Substitutions in a minibinder against Vibrio cholerae Crl

The target was the sigma factor-binding protein Crl from Vibrio cholerae serotype O1.

Target sequence: MSEMTKTPTHYRLLSTLKAMGPYLREGQCSERFYLFDCLASCVNDKKSPEKREFWGWWMELTQNEQEMSACYHIGRYTLAGDWVAEAIPESAQAEVNHTQAEFHKKLVKTLRERFEISVTVSTESAPFA

Starting minibinder: MSLYEIFEAAIEELKRKGRLSSSVKAFERLIDRGVSAELLEKIVDEDDDPSVKEFKKELKKLKKEAQ

Folding the sequences together gives this model.
């Protein structure tokens, strides 16, 4: 009976998610939890590279069997290497939204096609930018 | 071909030719950290360093081929 139902291993999910693009933070993933982030716009591109912060998003993907809950957050990636949830300026909204929407579409398609895993956006998720 | 895939292809072509500059290696590191392809495009377009010129030419070529 279970031969027709496939639940991928953590490592098979990691491999697939990692192949989707550069946004998986593999070192911050664990069993049934996958972290993604994207640096979509510079806060101040006139600063030297080592002093730049970025507007963007991070997303916590939590697995419950064949269903995943995606929770998106929008904000600023700081010099300390931490995300801060905060409103982004109008000038960054298009760039953040574009990367977020494109990634989410690919995520949903990939998980459904490869593993028959459904993805829902958490009620706690920030609205897309 | 996505813009991300175009950047990856351009970087691989310069590696194959042995012409990957340190400036372009820095762009590759930005991709690995999760800088979007669109943001990288802006960073590259604004970089006037001569060492980036061949990379810009390869990107333009690949963008036309992807149409």
């Amino acid at each position: 009976m279970s031969e027709m139902t496939k639940t991928p291993t953590h490592y098979r999910l990691l491999s697939t998610l990692k192949a989707m693009g550069p946004y998986l933070r593999e070192g911050q993933c664990s069993e049934r939890f996958y972290l993604f982030d994207c640096l979509a716009s510079c806060v101040n591109d006139k600063k030297s590279p080592e002093k730049r912060e970025f507007w963007g998003w991070w997303m916590e993907l939590t697995q419950n069997e064949q269903e995943m809950s995606a929770c998106y957050h929008i904000g600023r990636y700081t010099l300390a290497g931490d995300w801060v949830a905060e409103a982004i300026p109008e000038s960054a909204q298009a760039e953040v939204n574009h990367t977020q929407a494109e990634f989410h579409k690919k995520l949903v398609k990939t998980l459904r096609e490869r593993f028959e895993i459904s993805v829902t956006v958490s009620t706690e998720s920030a609205p897309f930018a | 071909m996505s813009l991300y895939e175009i950047f990856e292809a351009a970087i691989e072509e310069l590696k194959r030719k042995g012409r990957l500059s340190s400036s372009v290696k820095a762009f590759e590191r930005l991709i690995d950290r999760g800088v979007s392809a669109e943001l990288l495009e802006k960073i590259v377009d604004e970089d006037d360093d001569p060492s980036v010129k061949e990379f810009k030419k390869e990107l333009k070529k690949l963008k036309k081929e992807a149409q």

Nothing here rests on measurement; every structure and every effect on binding was predicted.

The first step combined A37P, I43M and D48K. In the binder's third helix, Ala37 grazed Crl Tyr23 and Ile43 had no lasting contact with the target, nor did Asp48 in the following loop. Benchmarked against the starting design, the variant ranked higher for predicted binding and became the current lead. Met43 now lay against Crl Pro49 and Arg52, while Pro37 still only grazed Crl Tyr23 and Lys48 stayed free. The longer reach of methionine was a plausible cause, but the gain could not be assigned to any one substitution.

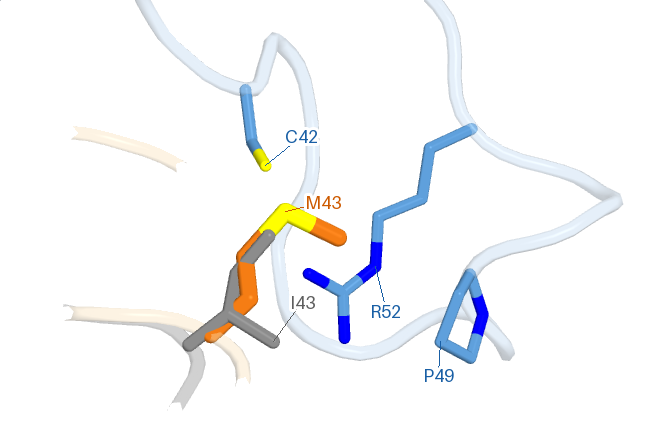
I43M beside Crl Cys42, Pro49 and Arg52, with the old side chain gray, the new one orange and target residues blue. These views use one predicted model apiece and draw its polar contacts as dashes; the text counts only contacts that most of the models share.

V35A altered the loop between the binder's second and third helices, where Val35 rested on Crl Leu39 and Phe54. The sequence containing V35A was predicted to bind more loosely than the current lead and was dropped. Alanine only brushed Crl Pro22 and Leu39. Small contacts came and went elsewhere, but a lone methyl group probably covered too little of this hydrophobic patch.

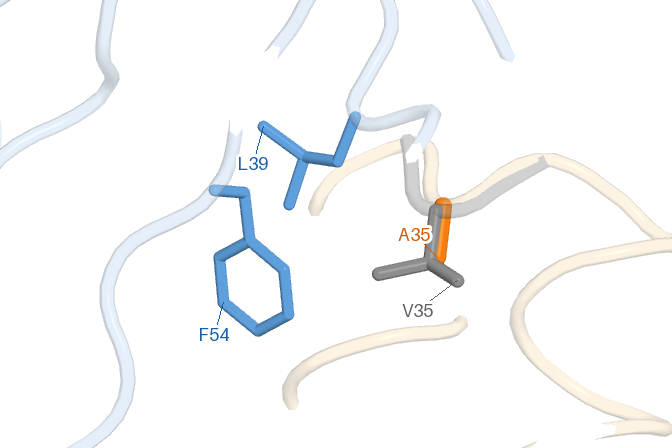
V35A with Crl Leu39 and Phe54.

V35W exchanged the same valine, seated on Crl Leu39 and Phe54, for tryptophan. With it introduced, the computed verdict for binding was severe impairment, and valine stayed. The binder could no longer be placed reliably on the target, so there were no contacts to inspect. Most likely the indole ring was too large for the space beneath the loop.

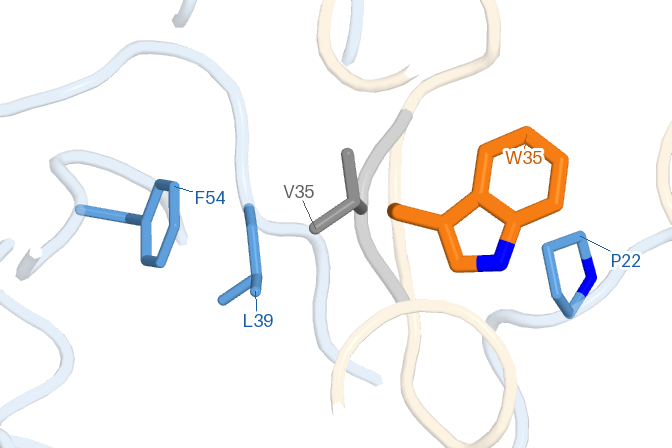
V35W with Crl Pro22, Leu39 and Phe54.

I31V shortened a second-helix residue that lightly touched Crl Pro22. For this variant, the modelled interface bound far worse, and isoleucine was retained. Val31 made no stable target contact, and the backbone hydrogen bonds from binder Asp32 to Crl Arg25 and from binder Gly34 to Crl Leu39 disappeared. Isoleucine may therefore have mattered mainly by positioning the end of the helix and the adjoining loop.

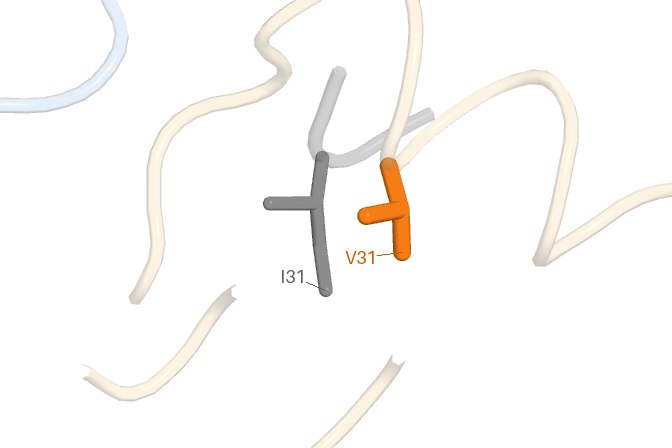
I31V, with no target residue near enough to be drawn.

K42R replaced a third-helix lysine that only just reached Crl Glu95. The predicted binding verdict was strongly unfavorable, leaving the current lead in place. Arg42 lay against that glutamate and formed a salt bridge with it, but the binder shifted, and its Asp32 and Arg33 lost their backbone hydrogen bonds to Crl Arg25. The new ion pair seemed to come at the expense of the overall fit.

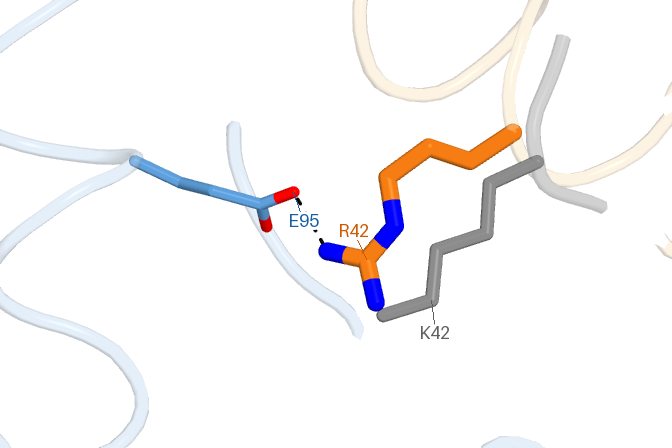
K42R with Crl Glu95.

The next step brought together Y4E, A9E and R33Q. In the first helix, Tyr4 covered Crl Gly21 and Pro22, while Ala9 had no regular partner. Arg33, ending the second helix, formed a salt bridge with Crl Asp37, leaned on and hydrogen-bonded to Crl Tyr77, and made a backbone hydrogen bond with Crl Arg25. Upon these substitutions, the complex was predicted to form about as readily, and none was kept. Glu4 preserved the tyrosine's contacts, Glu9 stayed free, and Gln33 retained only the backbone bond. Relief of the repulsion between binder Arg33 and Crl Arg25 may have offset the losses, though the other substitutions could also have compensated.

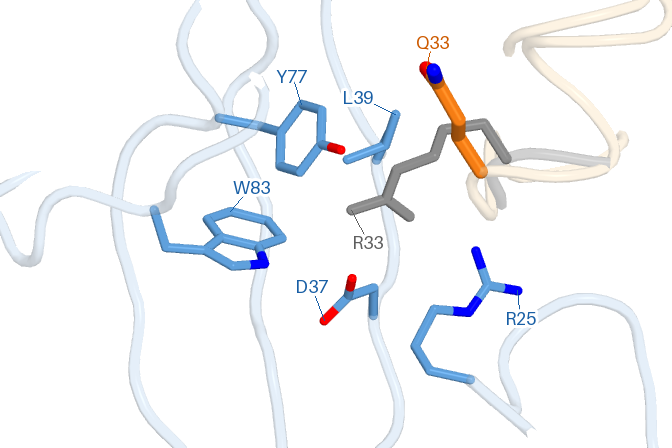
R33Q with Crl Arg25, Asp37, Leu39, Tyr77 and Trp83.

Y4M changed only the tyrosine lying over Crl Gly21 and Pro22. Set against the current lead, the variant ranked about equally for predicted binding and was not adopted. Met4 touched only Crl Pro22, with minor repacking elsewhere, suggesting that this contact did not require an aromatic ring.

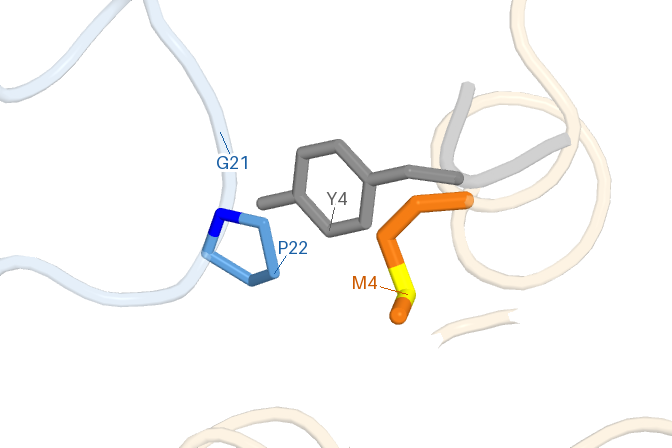
Y4M with Crl Gly21 and Pro22.

Y4L, G34M and K42Y came as a group. Tyr4 sat on Crl Gly21 and Pro22, the loop residue Gly34 hydrogen-bonded backbone to backbone with Crl Leu39, and Lys42 skimmed Crl Glu95. The sequence containing all three was expected to bind far more loosely and was discarded. No credible bound arrangement emerged. G34M was a natural suspect, since glycine allows backbone angles and close approaches that other residues resist, but it was never tested alone.

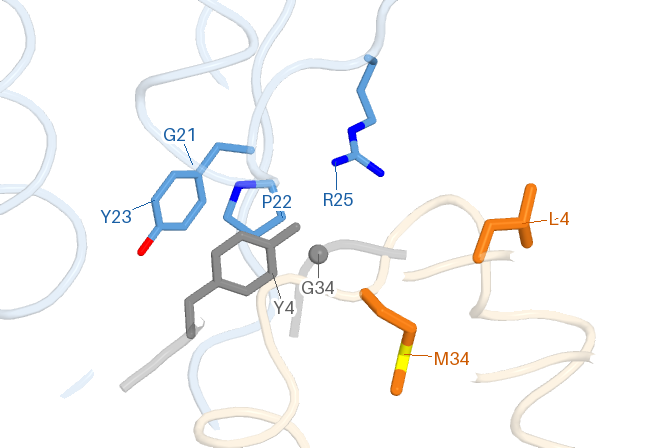
G34M and Y4L with Crl Gly21, Pro22, Tyr23 and Arg25.

Y4H put histidine in place of the tyrosine on Crl Gly21 and Pro22. Once it was introduced, the computed verdict for binding was improvement, and this variant became the current lead. His4 touched the same target residues, so the contacts did not explain the gain.

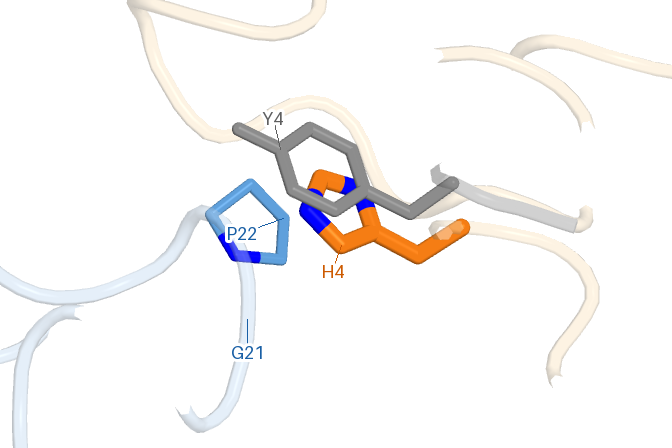
Y4H with Crl Gly21 and Pro22.

A26R lengthened a second-helix residue that had no persistent contact with Crl. For the A26R variant, the modelled interface bound better, and the substitution joined the current lead. Arg26 reached Crl Pro49 and settled against it. Arginine has a long aliphatic stem beneath its charged tip, and the benefit plausibly came from packing across a gap that alanine did not reliably span.

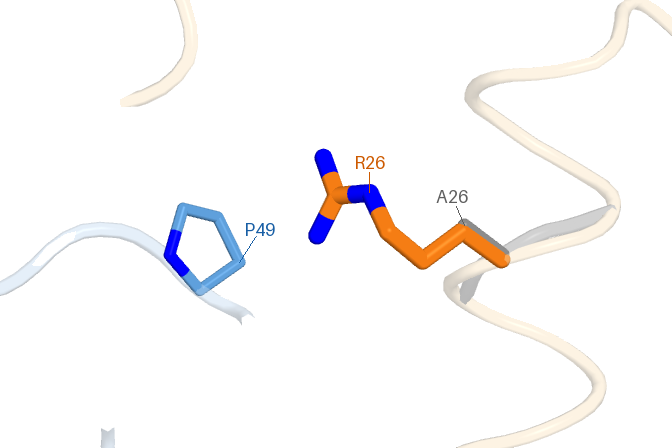
A26R with Crl Pro49.

S22K lay earlier in the same helix, at a serine that did not engage the target. Here the predicted binding verdict was neutral, and serine remained. Lys22 found no partner either, which probably accounted for the indifference. Elsewhere, binder Ser36 gained contact with Crl Tyr23, and a salt bridge that binder Lys42 made with Crl Glu95 in the current lead was lost.

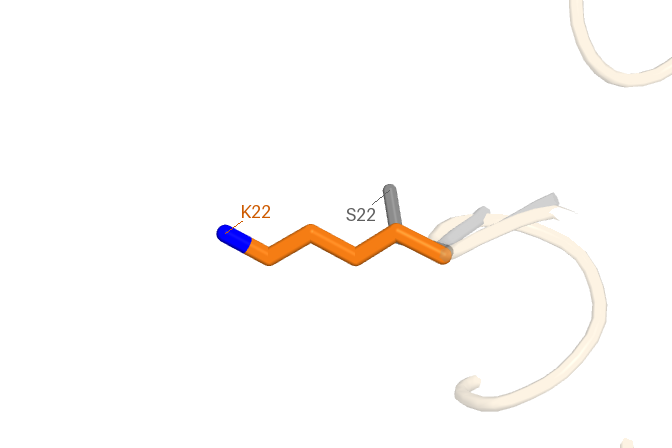
S22K, with no target residue near enough to be drawn.

L39M concerned the binder's own Leu39, in the third helix, which nestled against Crl Ala40, Ser41 and Phe54. Upon this substitution, the complex was predicted to form less readily, so leucine was kept. Met39 held the same partners and added Crl Cys42, so lost contacts were not the explanation. Perhaps the flexible methionine cost more to order, or fitted less snugly than the branched leucine.

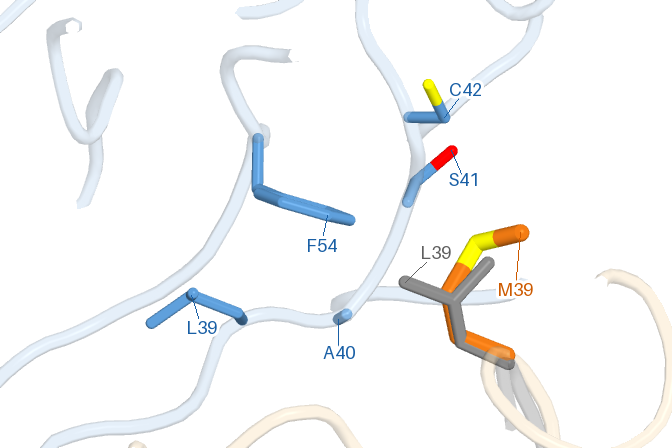
Binder L39M with Crl Leu39, Ala40, Ser41, Cys42 and Phe54.

R26W, S36F and L39H were then made together. Binder Arg26 had rested on Crl Pro49, Ser36 in the loop had shared a main-chain hydrogen bond with Crl Leu39, and binder Leu39 had covered Crl Ala40, Ser41 and Phe54. Compared with the current lead, the variant ranked far lower for predicted binding and was set aside. Its position on Crl was left uncertain. Crowding at the loop or a polar ring in a hydrophobic site could have been responsible, but the effects of the three could not be separated.

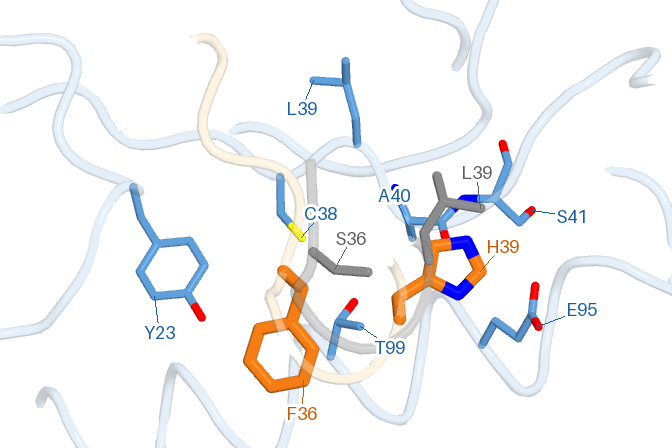
Binder L39H and S36F with Crl Tyr23, Cys38, Leu39, Ala40, Ser41, Glu95 and Thr99.

S36P changed just the serine whose main chain paired with Crl Leu39. The sequence containing S36P was predicted to bind much more loosely and went no further. It gave no dependable model of the complex. Proline lacks an amide hydrogen and restricts the backbone, either of which could have broken the pairing with the target's strand, and its ring may also have been a poor fit.

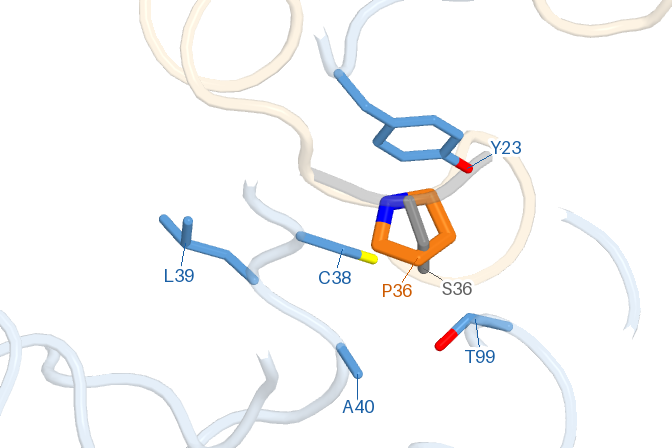
S36P with Crl Tyr23, Cys38, Leu39, Ala40 and Thr99.

Another step combined I31V, K42R and M43I. In the current lead, Ile31 brushed Crl Pro22, Lys42 formed its salt bridge with Crl Glu95, and Met43 made only glancing contact with Crl Arg52. With these introduced, the computed verdict for binding was impairment, and none was carried forward. Val31 still brushed Crl Pro22, Arg42 added packing to the salt bridge, and Ile43 lightly met Crl Cys42, Arg52 and Phe54. Binder Glu38 lost its packing on Crl His98 and approached the like-charged Crl Glu102, while binder Glu46 gained a salt bridge with Crl Arg52. The penalty was milder than for I31V or K42R alone in an earlier lead, suggesting that their effects depended on the surrounding sequence.

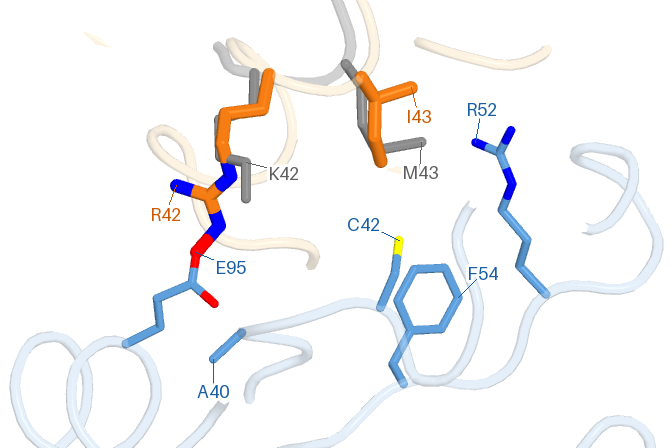
K42R and M43I with Crl Ala40, Cys42, Arg52, Phe54 and Glu95.

H4N replaced the histidine lying on Crl Gly21 and Pro22. For this variant, the modelled interface bound about the same, and histidine stayed. Asn4 touched only Crl Pro22, and the salt bridge from binder Lys42 to Crl Glu95 was lost. Asparagine and histidine are both fairly compact and polar, which may be why one could stand in for the other.

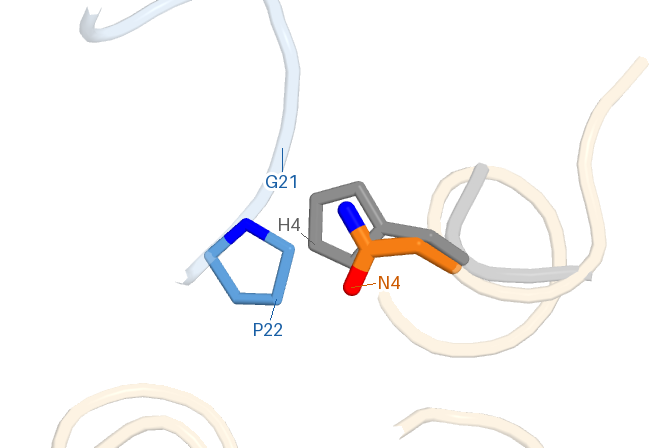
H4N with Crl Gly21 and Pro22.

S36R placed arginine at the loop serine bonded to the backbone of Crl Leu39. The predicted binding verdict was strongly unfavorable, and serine was retained. The binder found no well-defined seat on the target. Unlike proline, arginine keeps its amide hydrogen, so the result pointed to limited room at this position, consistent also with the variant that carried phenylalanine there.

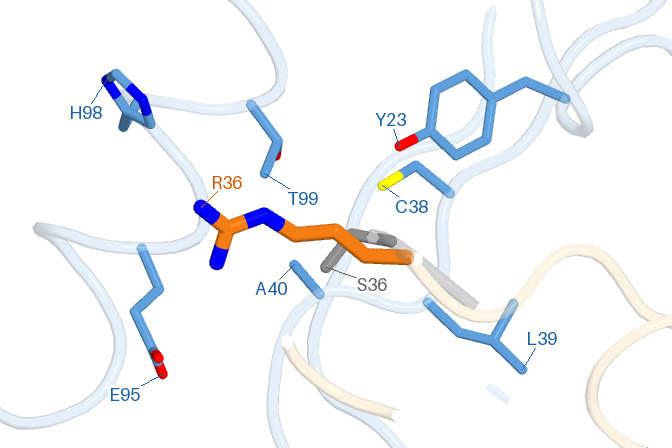
S36R with Crl Tyr23, Cys38, Leu39, Ala40, Glu95, His98 and Thr99.

L14F enlarged a first-helix leucine with no sustained target contact. Upon L14F, the complex was expected to form about as readily, and the current lead stood. Phe14 also stayed out of the interface, presumably why it mattered little. A salt bridge appeared between binder Arg26 and Crl Glu50 without evident benefit.

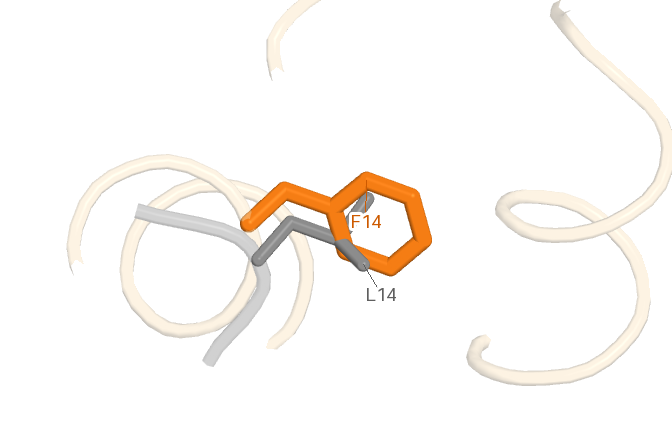
L14F, with no target residue near enough to be drawn.

V35G removed the side chain of the loop valine, which in the current lead rested on Crl Leu39. Benchmarked against that lead, the variant ranked far lower for predicted binding and was rejected. Gly35 only skimmed Crl Tyr23 and Leu39, and new contacts elsewhere, including binder Leu30 on Crl Phe54, did not compensate. Lost hydrophobic packing and a floppier loop were likely causes. Together with alanine and tryptophan, glycine suggested a site suited to something about the size of valine.

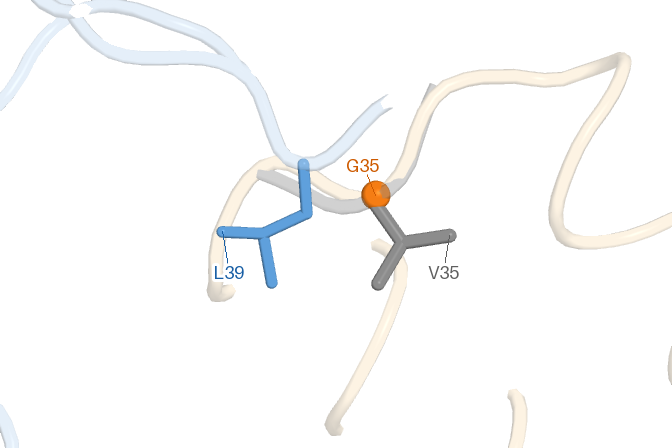
V35G with Crl Leu39.

The best design overall carried Y4H, A26R, A37P, I43M and D48K. It ranked far above the starting design for predicted binding, and its interface was modelled with confidence.

Final sequence: MSLHEIFEAAIEELKRKGRLSSSVKRFERLIDRGVSPELLEKMVDEDKDPSVKEFKKELKKLKKEAQ

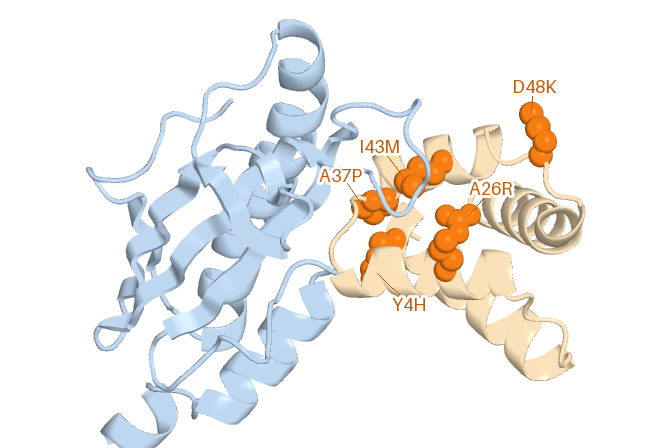
The whole final complex, with Crl pale blue, the binder pale orange and the side chains that differ from the start shown as orange spheres.

Above all, the predictions favored a binder loop fitted closely to the target strand at Crl Leu39, with Gly34 and Ser36 supplying backbone hydrogen bonds and Val35 a medium-sized hydrophobic side chain between them. On either side, they preferred isoleucine at binder position 31 and leucine at binder position 39, the latter against Crl Ala40, Ser41 and Phe54. Binder Asp32 and Arg33 added backbone hydrogen bonds with Crl Arg25, and binder Glu38 hydrogen-bonded to Crl His98. The Arg33 side chain engaged Crl Asp37 and Tyr77, although glutamine was tolerated in one combination.

Around that core, the predictions favored histidine or asparagine at binder position 4 over Crl Pro22, the long arginine at 26 reaching Crl Pro49, and lysine at 42 opposite Crl Glu95. Binder Pro37, Met43 and Lys48 were supported only as a group. The changes to avoid were shrinking or greatly enlarging binder Val35, putting proline or a bulky residue at 36, and the seemingly conservative I31V, L39M and K42R, the last two of which added local contacts yet weakened predicted binding.